# Side-chain substitutions in a minibinder against an HPt domain

A binder for this site on an HPt domain-containing protein from unclassified Picosynechococcus faced a problem of mixed chemistry. The helical surface interspersed aliphatic, aromatic and cysteine side chains with charged and polar groups, so covering its nonpolar parts risked stripping water from groups that would then need new partners.

Target sequence: MNLINFSELEKLYAGDKAFQQEIVTNFVKRIPTYVDCLKVSLHKQDVEELLVFSCQLRATAKCCCVEEVHQLCLLLEKQVSANEFVSANMTLRKIQKMLFFIQNTYPKSI

Starting minibinder, 94 residues: MADIYREIAKEGVEAIKKADEEIDGEDDEDEKVKLQFMLMQIMYILIAFILAILEDSDDDDLDEDDLKEIKEMLLIVLELRWKRIRDVPRSRSR

The predicted pose of the binder on its target:
């Protein structure tokens, strides 16, 4: 199962494989930072910080055609804005699982 | 038509670069948080706009130089806020 929609990446960036590789590689290498920032912000229940980091992840997930992560970030932001932190924590765990799956399955070969 | 949208996107990129610099200069922490939140919303809208230009490129006579410019704008916006994330205290950002 590919969480990154490579068919949509190819279509979106007009077949530019070098650009696709650059933007996805940057996304993948930044996964640990996104996860850490979201977890720390959620632990603090810092709504503004959570929304900033989730919006950042949502934007790059959209650019990389990772639709499931994009949708989960939208849900997370809705839950956080409504102060539903138990639900937000469950959503963040789903995001974490998907991001680590991408990180562990994305080819590291050059 | 695509030329007009590309010019709007370029002006948007310049505007968020200036807004990002203003956040650095803001001493009031409550105001800084408000500015950061507003910037994130504007950044997402700009990214969606740039992606829409790319999605419609098959309908326009965009050459390789035009597409390169659009892709560079997208990278600039994504990198701008990434550098800000790295400046958050290390125990939070790692």

The binder met the target through its second and third helices. Each trial altered the incumbent, the best design so far, and was compared with it. All structures and binding changes came from computation, not measurement.

## 1. Glu55Lys

Glu55Lys, in binder helix 2, left predicted binding about the same and was not kept. Both side chains rested against target Leu12, suggesting that this contact relied on their methylene groups and not on the terminal charge.

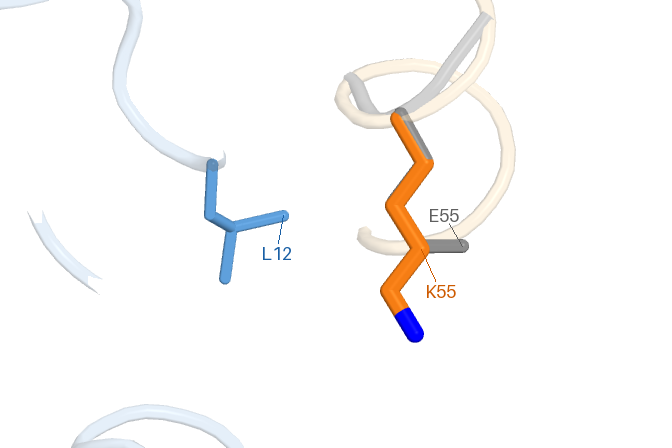
Glu55Lys beside target Leu12, with the old side chain gray, the new one orange and the target residue blue. The close-ups each come from a single predicted structure, whose polar contacts are dashed; a bond that most other predictions lack is treated as absent in the text.

## 2. Leu78Lys

With Leu78Lys in helix 3, the design was predicted to bind far more weakly. Leucine had nestled among target Ile23, Thr60 and Cys63, whereas the variant could not be placed reliably. Burying a charge in this largely nonpolar hollow was probably too costly.

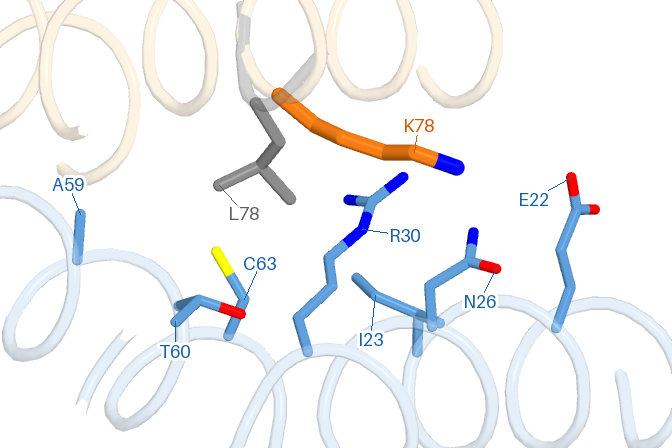
Leu78Lys, overlaid on the incumbent's pose, near target Ile23, Thr60 and Cys63.

## 3. Leu51Ala and Arg81Ile

Combining Leu51Ala in helix 2 with Arg81Ile in helix 3 greatly weakened predicted binding. Leucine had touched target Leu12, Lys62 and Cys63, but the short alanine only grazed Leu12. Isoleucine stayed against target Gln56 without arginine's hydrogen bond to it. Either loss could have been responsible.

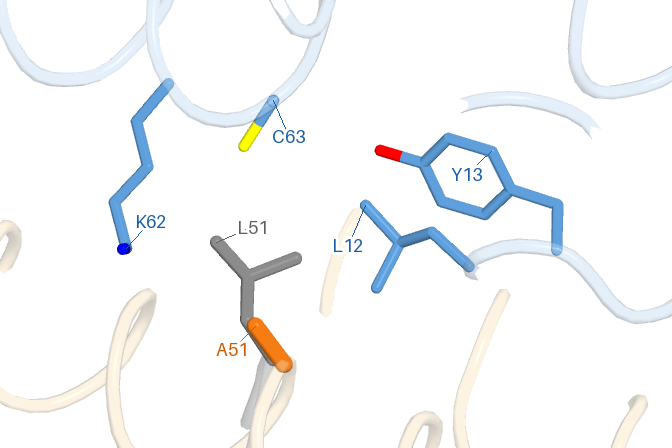
Leu51Ala with target Leu12, Tyr13, Lys62 and Cys63.

## 4. Phe37Tyr

The helix 2 variant Phe37Tyr was predicted to bind about as tightly as the incumbent, which was retained. Tyrosine preserved the ring's contact with target Leu51 and also reached Val52, so the site appeared to accommodate a hydroxyl without rewarding it.

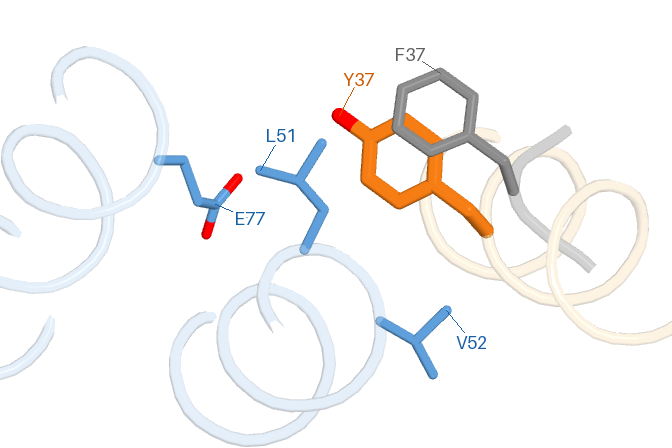
Phe37Tyr with target Leu51, Val52 and Glu77.

## 5. Tyr44Phe and Glu79Tyr

Tyr44Phe in helix 2 and Glu79Tyr in helix 3 gave a design predicted to bind much more weakly, with no dependable pose. The original tyrosine had hydrogen-bonded to target Arg58 and His70, and the glutamate had formed a salt bridge with target Arg30. The hydroxyl and the charge were removed together, so their effects could not be separated.

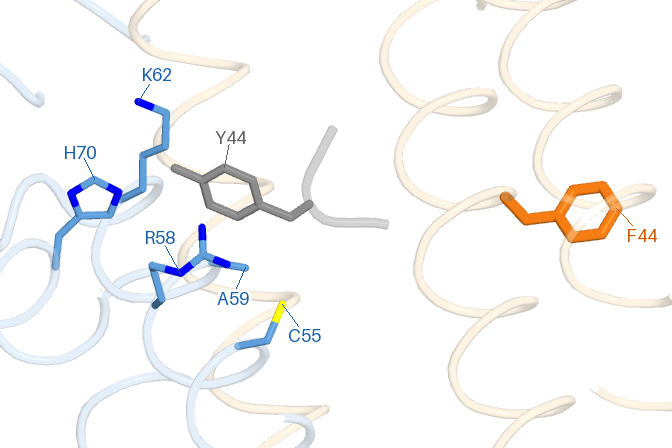
Tyr44Phe, overlaid on the incumbent's pose, near target Arg58, Ala59, Lys62 and His70.

## 6. Val88Gly and Arg92Leu

Val88Gly and Arg92Leu, in the binder's terminal loop, made no appreciable difference to predicted binding and were dropped. Neither residue at position 88 held a steady contact. Arginine had brushed target Lys44 and Glu49, whereas leucine settled on target Val40 and Phe53, and binder Pro89 met target Cys37. Such packing may have been worth little in a loop.

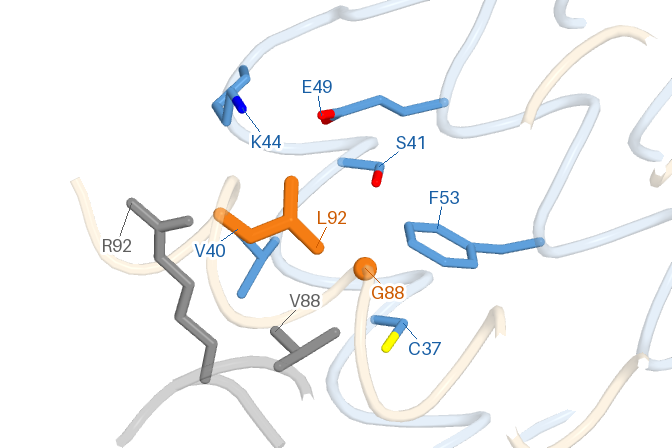
Arg92Leu and Val88Gly, with the old binder overlaid on the new pose, near target Cys37, Val40 and Phe53.

## 7. Val33Leu and Leu74Phe

The design carrying Val33Leu in helix 2 and Leu74Phe in helix 3 was predicted to bind far more weakly. Binder Val33 had lain against target Glu48, and binder Leu74 against target Tyr13 and Cys63. Both replacements were bulkier, which made crowding plausible, but the variant's placement was too uncertain to show it.

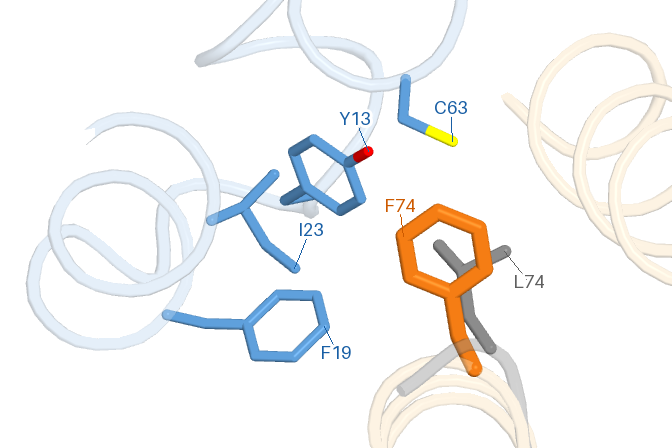
Leu74Phe with target Tyr13, Phe19, Ile23 and Cys63.

## 8. Leu51His and Glu79Met

Predicted binding fell sharply with Leu51His and Glu79Met, and no trustworthy pose emerged. Histidine put a polar ring where leucine had covered target Leu12, Lys62 and Cys63, while methionine could not sustain the salt bridge to target Arg30. Neither effect was isolated, and the starting design remained the incumbent.

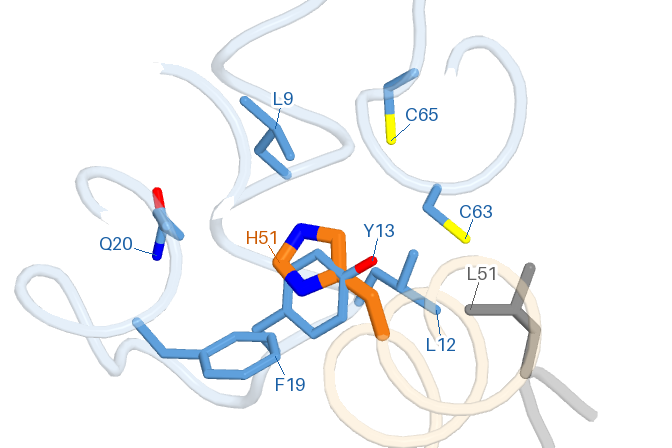
Leu51His, overlaid on the incumbent's pose, near target Leu12, Tyr13 and Cys63.

## 9. Tyr44Asn and Lys71Arg

With Tyr44Asn in helix 2 and Lys71Arg in helix 3, the design was predicted to bind far more tightly and became the incumbent. Asparagine exchanged tyrosine's hydrogen bonds to target Arg58 and His70 for bonds to Gln56 and the backbone of Cys55. Arginine kept lysine's salt bridge to target Asp16 and its contact with Phe19, adding packing against Tyr13 and a hydrogen bond to that residue's backbone.

Binder Gln41 also gained contact with target Val52 and Cys55. The smaller asparagine may have let helix 2 settle differently, and arginine offered more hydrogen-bond donors, but the gain could be credited only to the pair.

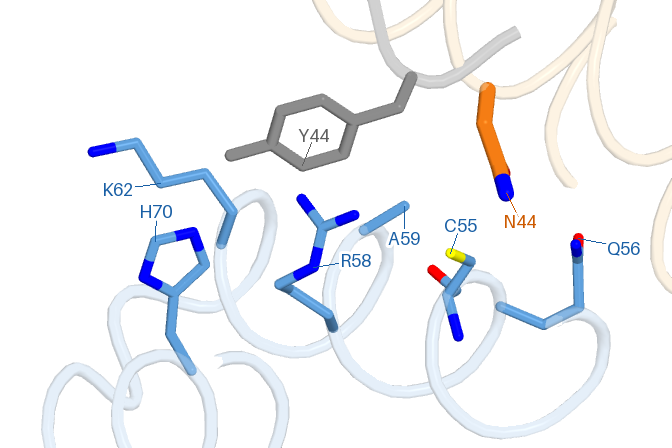
Tyr44Asn with target Cys55, Gln56, Arg58 and His70.

## 10. Phe37Leu and Trp82Asn

Phe37Leu together with Trp82Asn in helix 3 weakened predicted binding, and neither was kept. Leucine held on to target Glu49 and Val52 but lost Glu48; asparagine retained target Arg30 but lost Thr33. The hydrogen bond from binder Glu79 to target Asn26 also disappeared. Removing either aromatic side chain may have left too little surface covered.

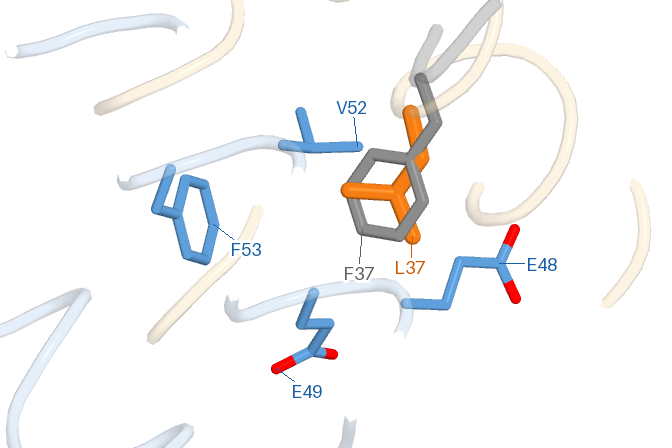
Phe37Leu with target Glu48, Glu49, Val52 and Phe53.

## 11. Ala48Leu

The helix 2 variant Ala48Leu was predicted to bind more tightly and took over as incumbent. Alanine had made no lasting contact, whereas leucine reached target Ala59. The longer nonpolar side chain presumably filled space left open above that small residue.

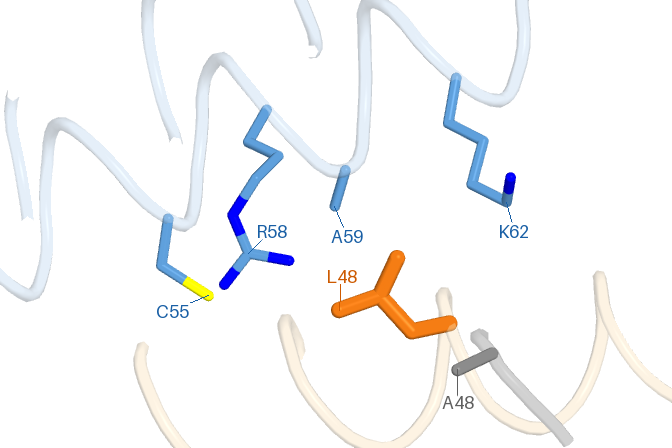
Ala48Leu with target Cys55, Arg58, Ala59 and Lys62.

## 12. Leu75Arg

Leu75Arg, in helix 3, left predicted binding essentially unchanged and was not adopted. Leucine had touched target Glu22; arginine added a salt bridge to it and a contact with target Phe19. The ion pair may only have repaid the cost of desolvating and ordering the side chains.

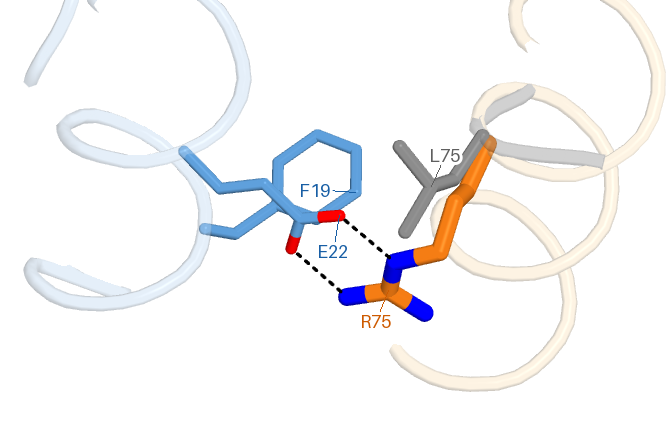
Leu75Arg with target Phe19 and Glu22.

## 13. Ile85Gln

After Ile85Gln, late in helix 3, the design was predicted to bind much as before, and the incumbent stood. Isoleucine had rested on target Tyr34 and Gln56, while glutamine merely skimmed these and their neighbours. That packing therefore seemed to contribute little.

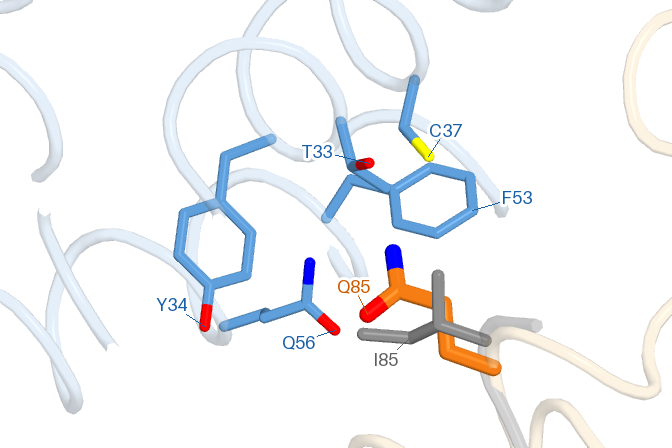
Ile85Gln with target Thr33, Tyr34, Cys37, Phe53 and Gln56.

## 14. Arg92Leu

On its own, Arg92Leu had no clear effect on predicted binding and was set aside. A glancing contact with target Val40 gave way to packing against target Glu49. Leucine had found different partners in trial 6, consistent with a loosely positioned loop.

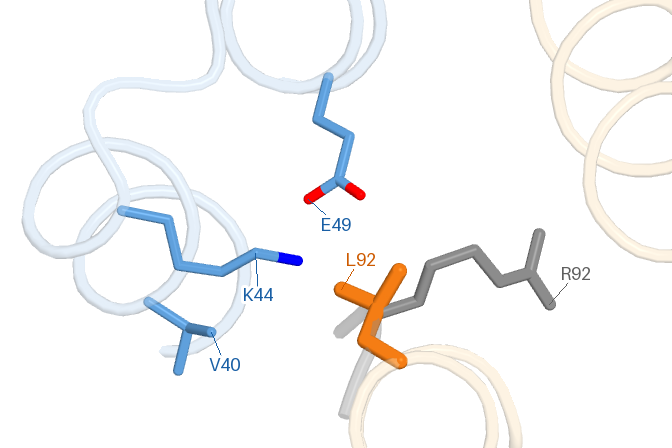
Arg92Leu with target Val40, Lys44 and Glu49.

## 15. Arg86Asp

The helix 3 variant Arg86Asp was predicted to bind more weakly. Arginine had lacked a steady target partner. Aspartate formed a salt bridge with target Arg30, but binder Glu79 lost its own bridge to that residue and lay near the like-charged target Glu22. Binder Leu78 also parted from target Ile23. The new acid apparently competed with an existing interaction.

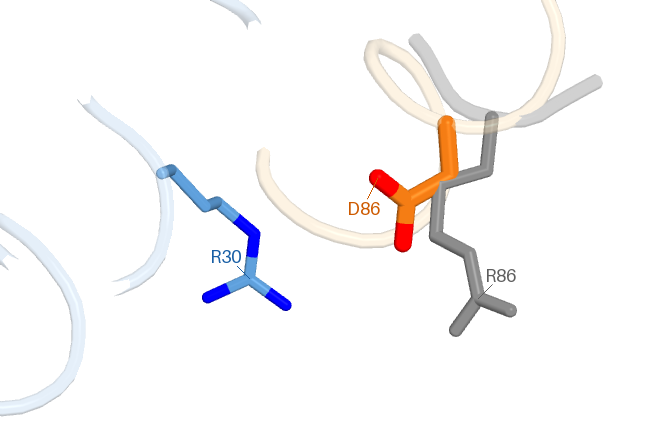
Arg86Asp with target Arg30.

## 16. Ile85His

Ile85His was predicted neither to tighten nor to weaken binding appreciably, so isoleucine stayed. In place of packing against target Tyr34 and Gln56, histidine lay against Thr33, Cys37 and Phe53 and hydrogen-bonded to Gln56. As with glutamine, the position appeared tolerant of polar replacements.

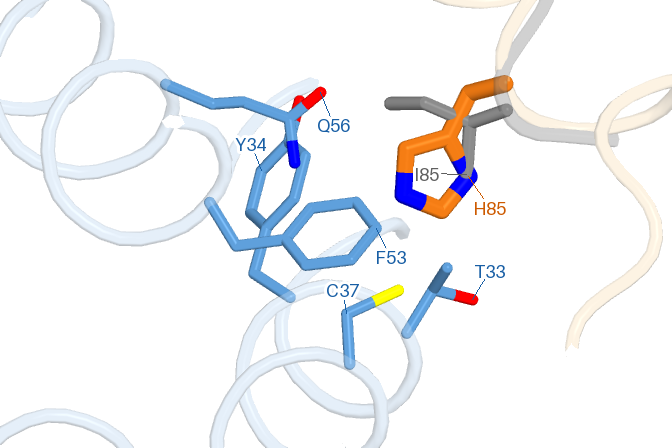
Ile85His with target Thr33, Tyr34, Cys37, Phe53 and Gln56.

## 17. Leu74Met

Predicted binding held roughly level with Leu74Met, which was not carried forward. Methionine kept leucine's contacts with target Phe19 and Cys63 but not Tyr13. Binder Arg71 lost its hydrogen bond and Leu78 some packing, while binder Leu51 gained target Leu12. A flexible nonpolar chain seemed acceptable, though the contacts did not explain why these losses cost so little.

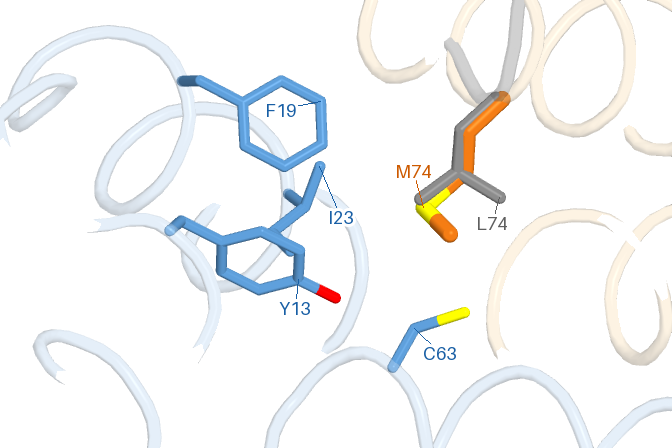
Leu74Met with target Tyr13, Phe19, Ile23 and Cys63.

## 18. Arg71Gln

Arg71Gln yielded a design predicted to bind far more weakly, and its orientation on the target was uncertain. Arginine had paired with target Asp16, bonded to the Tyr13 backbone and lain against Phe19. Glutamine, being shorter and neutral, could form no salt bridge. This suggested a need for charge or reach, without establishing how much arginine had improved on lysine.

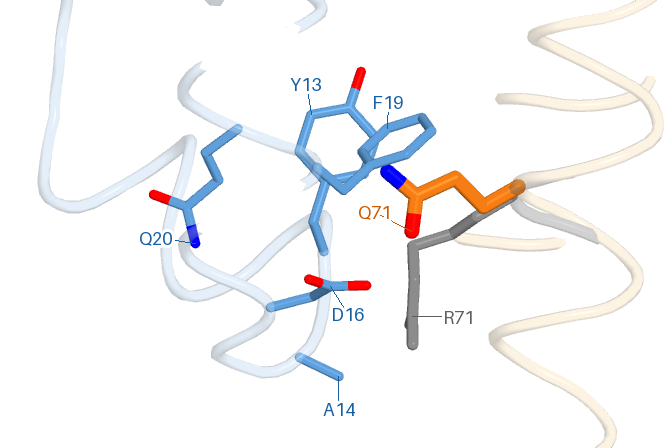
Arg71Gln, overlaid on the incumbent's pose, near target Tyr13, Asp16 and Phe19.

## 19. Phe37Met

The Phe37Met variant was predicted to bind about as tightly as the incumbent and did not replace it. Methionine covered target Glu49, Val52 and Phe53 just as phenylalanine had, implying that a long nonpolar chain could stand in for the ring.

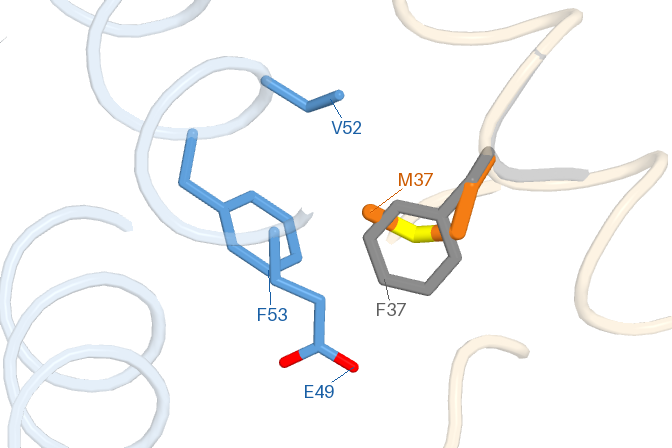
Phe37Met with target Glu49, Val52 and Phe53.

## The resulting design

The best design overall was that of trial 11, which carried Tyr44Asn, Ala48Leu and Lys71Arg. It was predicted to bind far more tightly than the starting design, through a confidently modelled interface.

Final sequence: MADIYREIAKEGVEAIKKADEEIDGEDDEDEKVKLQFMLMQIMNILILFILAILEDSDDDDLDEDDLKEIREMLLIVLELRWKRIRDVPRSRSR

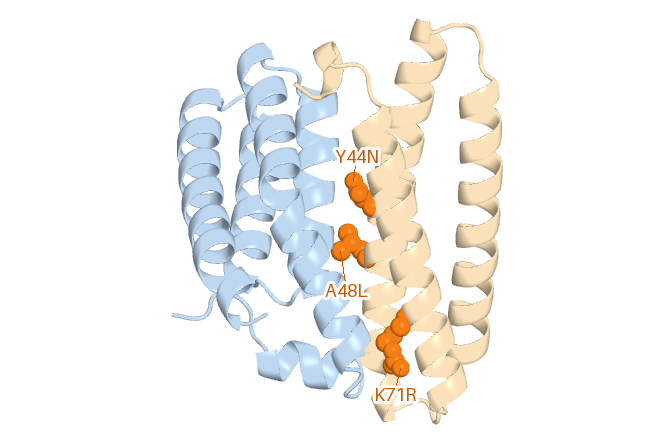
The whole final complex, with the target pale blue, the binder pale orange and the side chains that differ from the start as orange spheres.

## What this target wanted from a binder

The predictions favored a nonpolar centre, with binder Leu48 over target Ala59 and binder Leu51, Leu74 and Leu78 around target Cys63. Single substitutions supported leucine over alanine at position 48 and over lysine at 78, and allowed methionine at 74. The case against alanine or histidine at 51 and phenylalanine at 74 rested on paired substitutions alone, as did the case for keeping binder Val33, Arg81 and Trp82.

Around that centre, the predictions favored well-matched polar groups. The clearest was a long, positive side chain at binder position 71, facing target Asp16. The best design combined arginine there with a small hydrogen-bonding amide at 44, which in the final model bonded to the backbone of target Val52. An acid at binder position 79, facing target Arg30, also seemed useful, although it was never changed alone. Binder position 37 accepted phenylalanine, tyrosine or methionine, and the substitutions tried at 55, 75, 85, 88 and 92 mattered little, even when they added contacts.

The clearest things to avoid, according to the predictions, were a charge in the nonpolar hollow at binder position 78, a shorter neutral residue at 71, and an acid at 86 that could compete for target Arg30.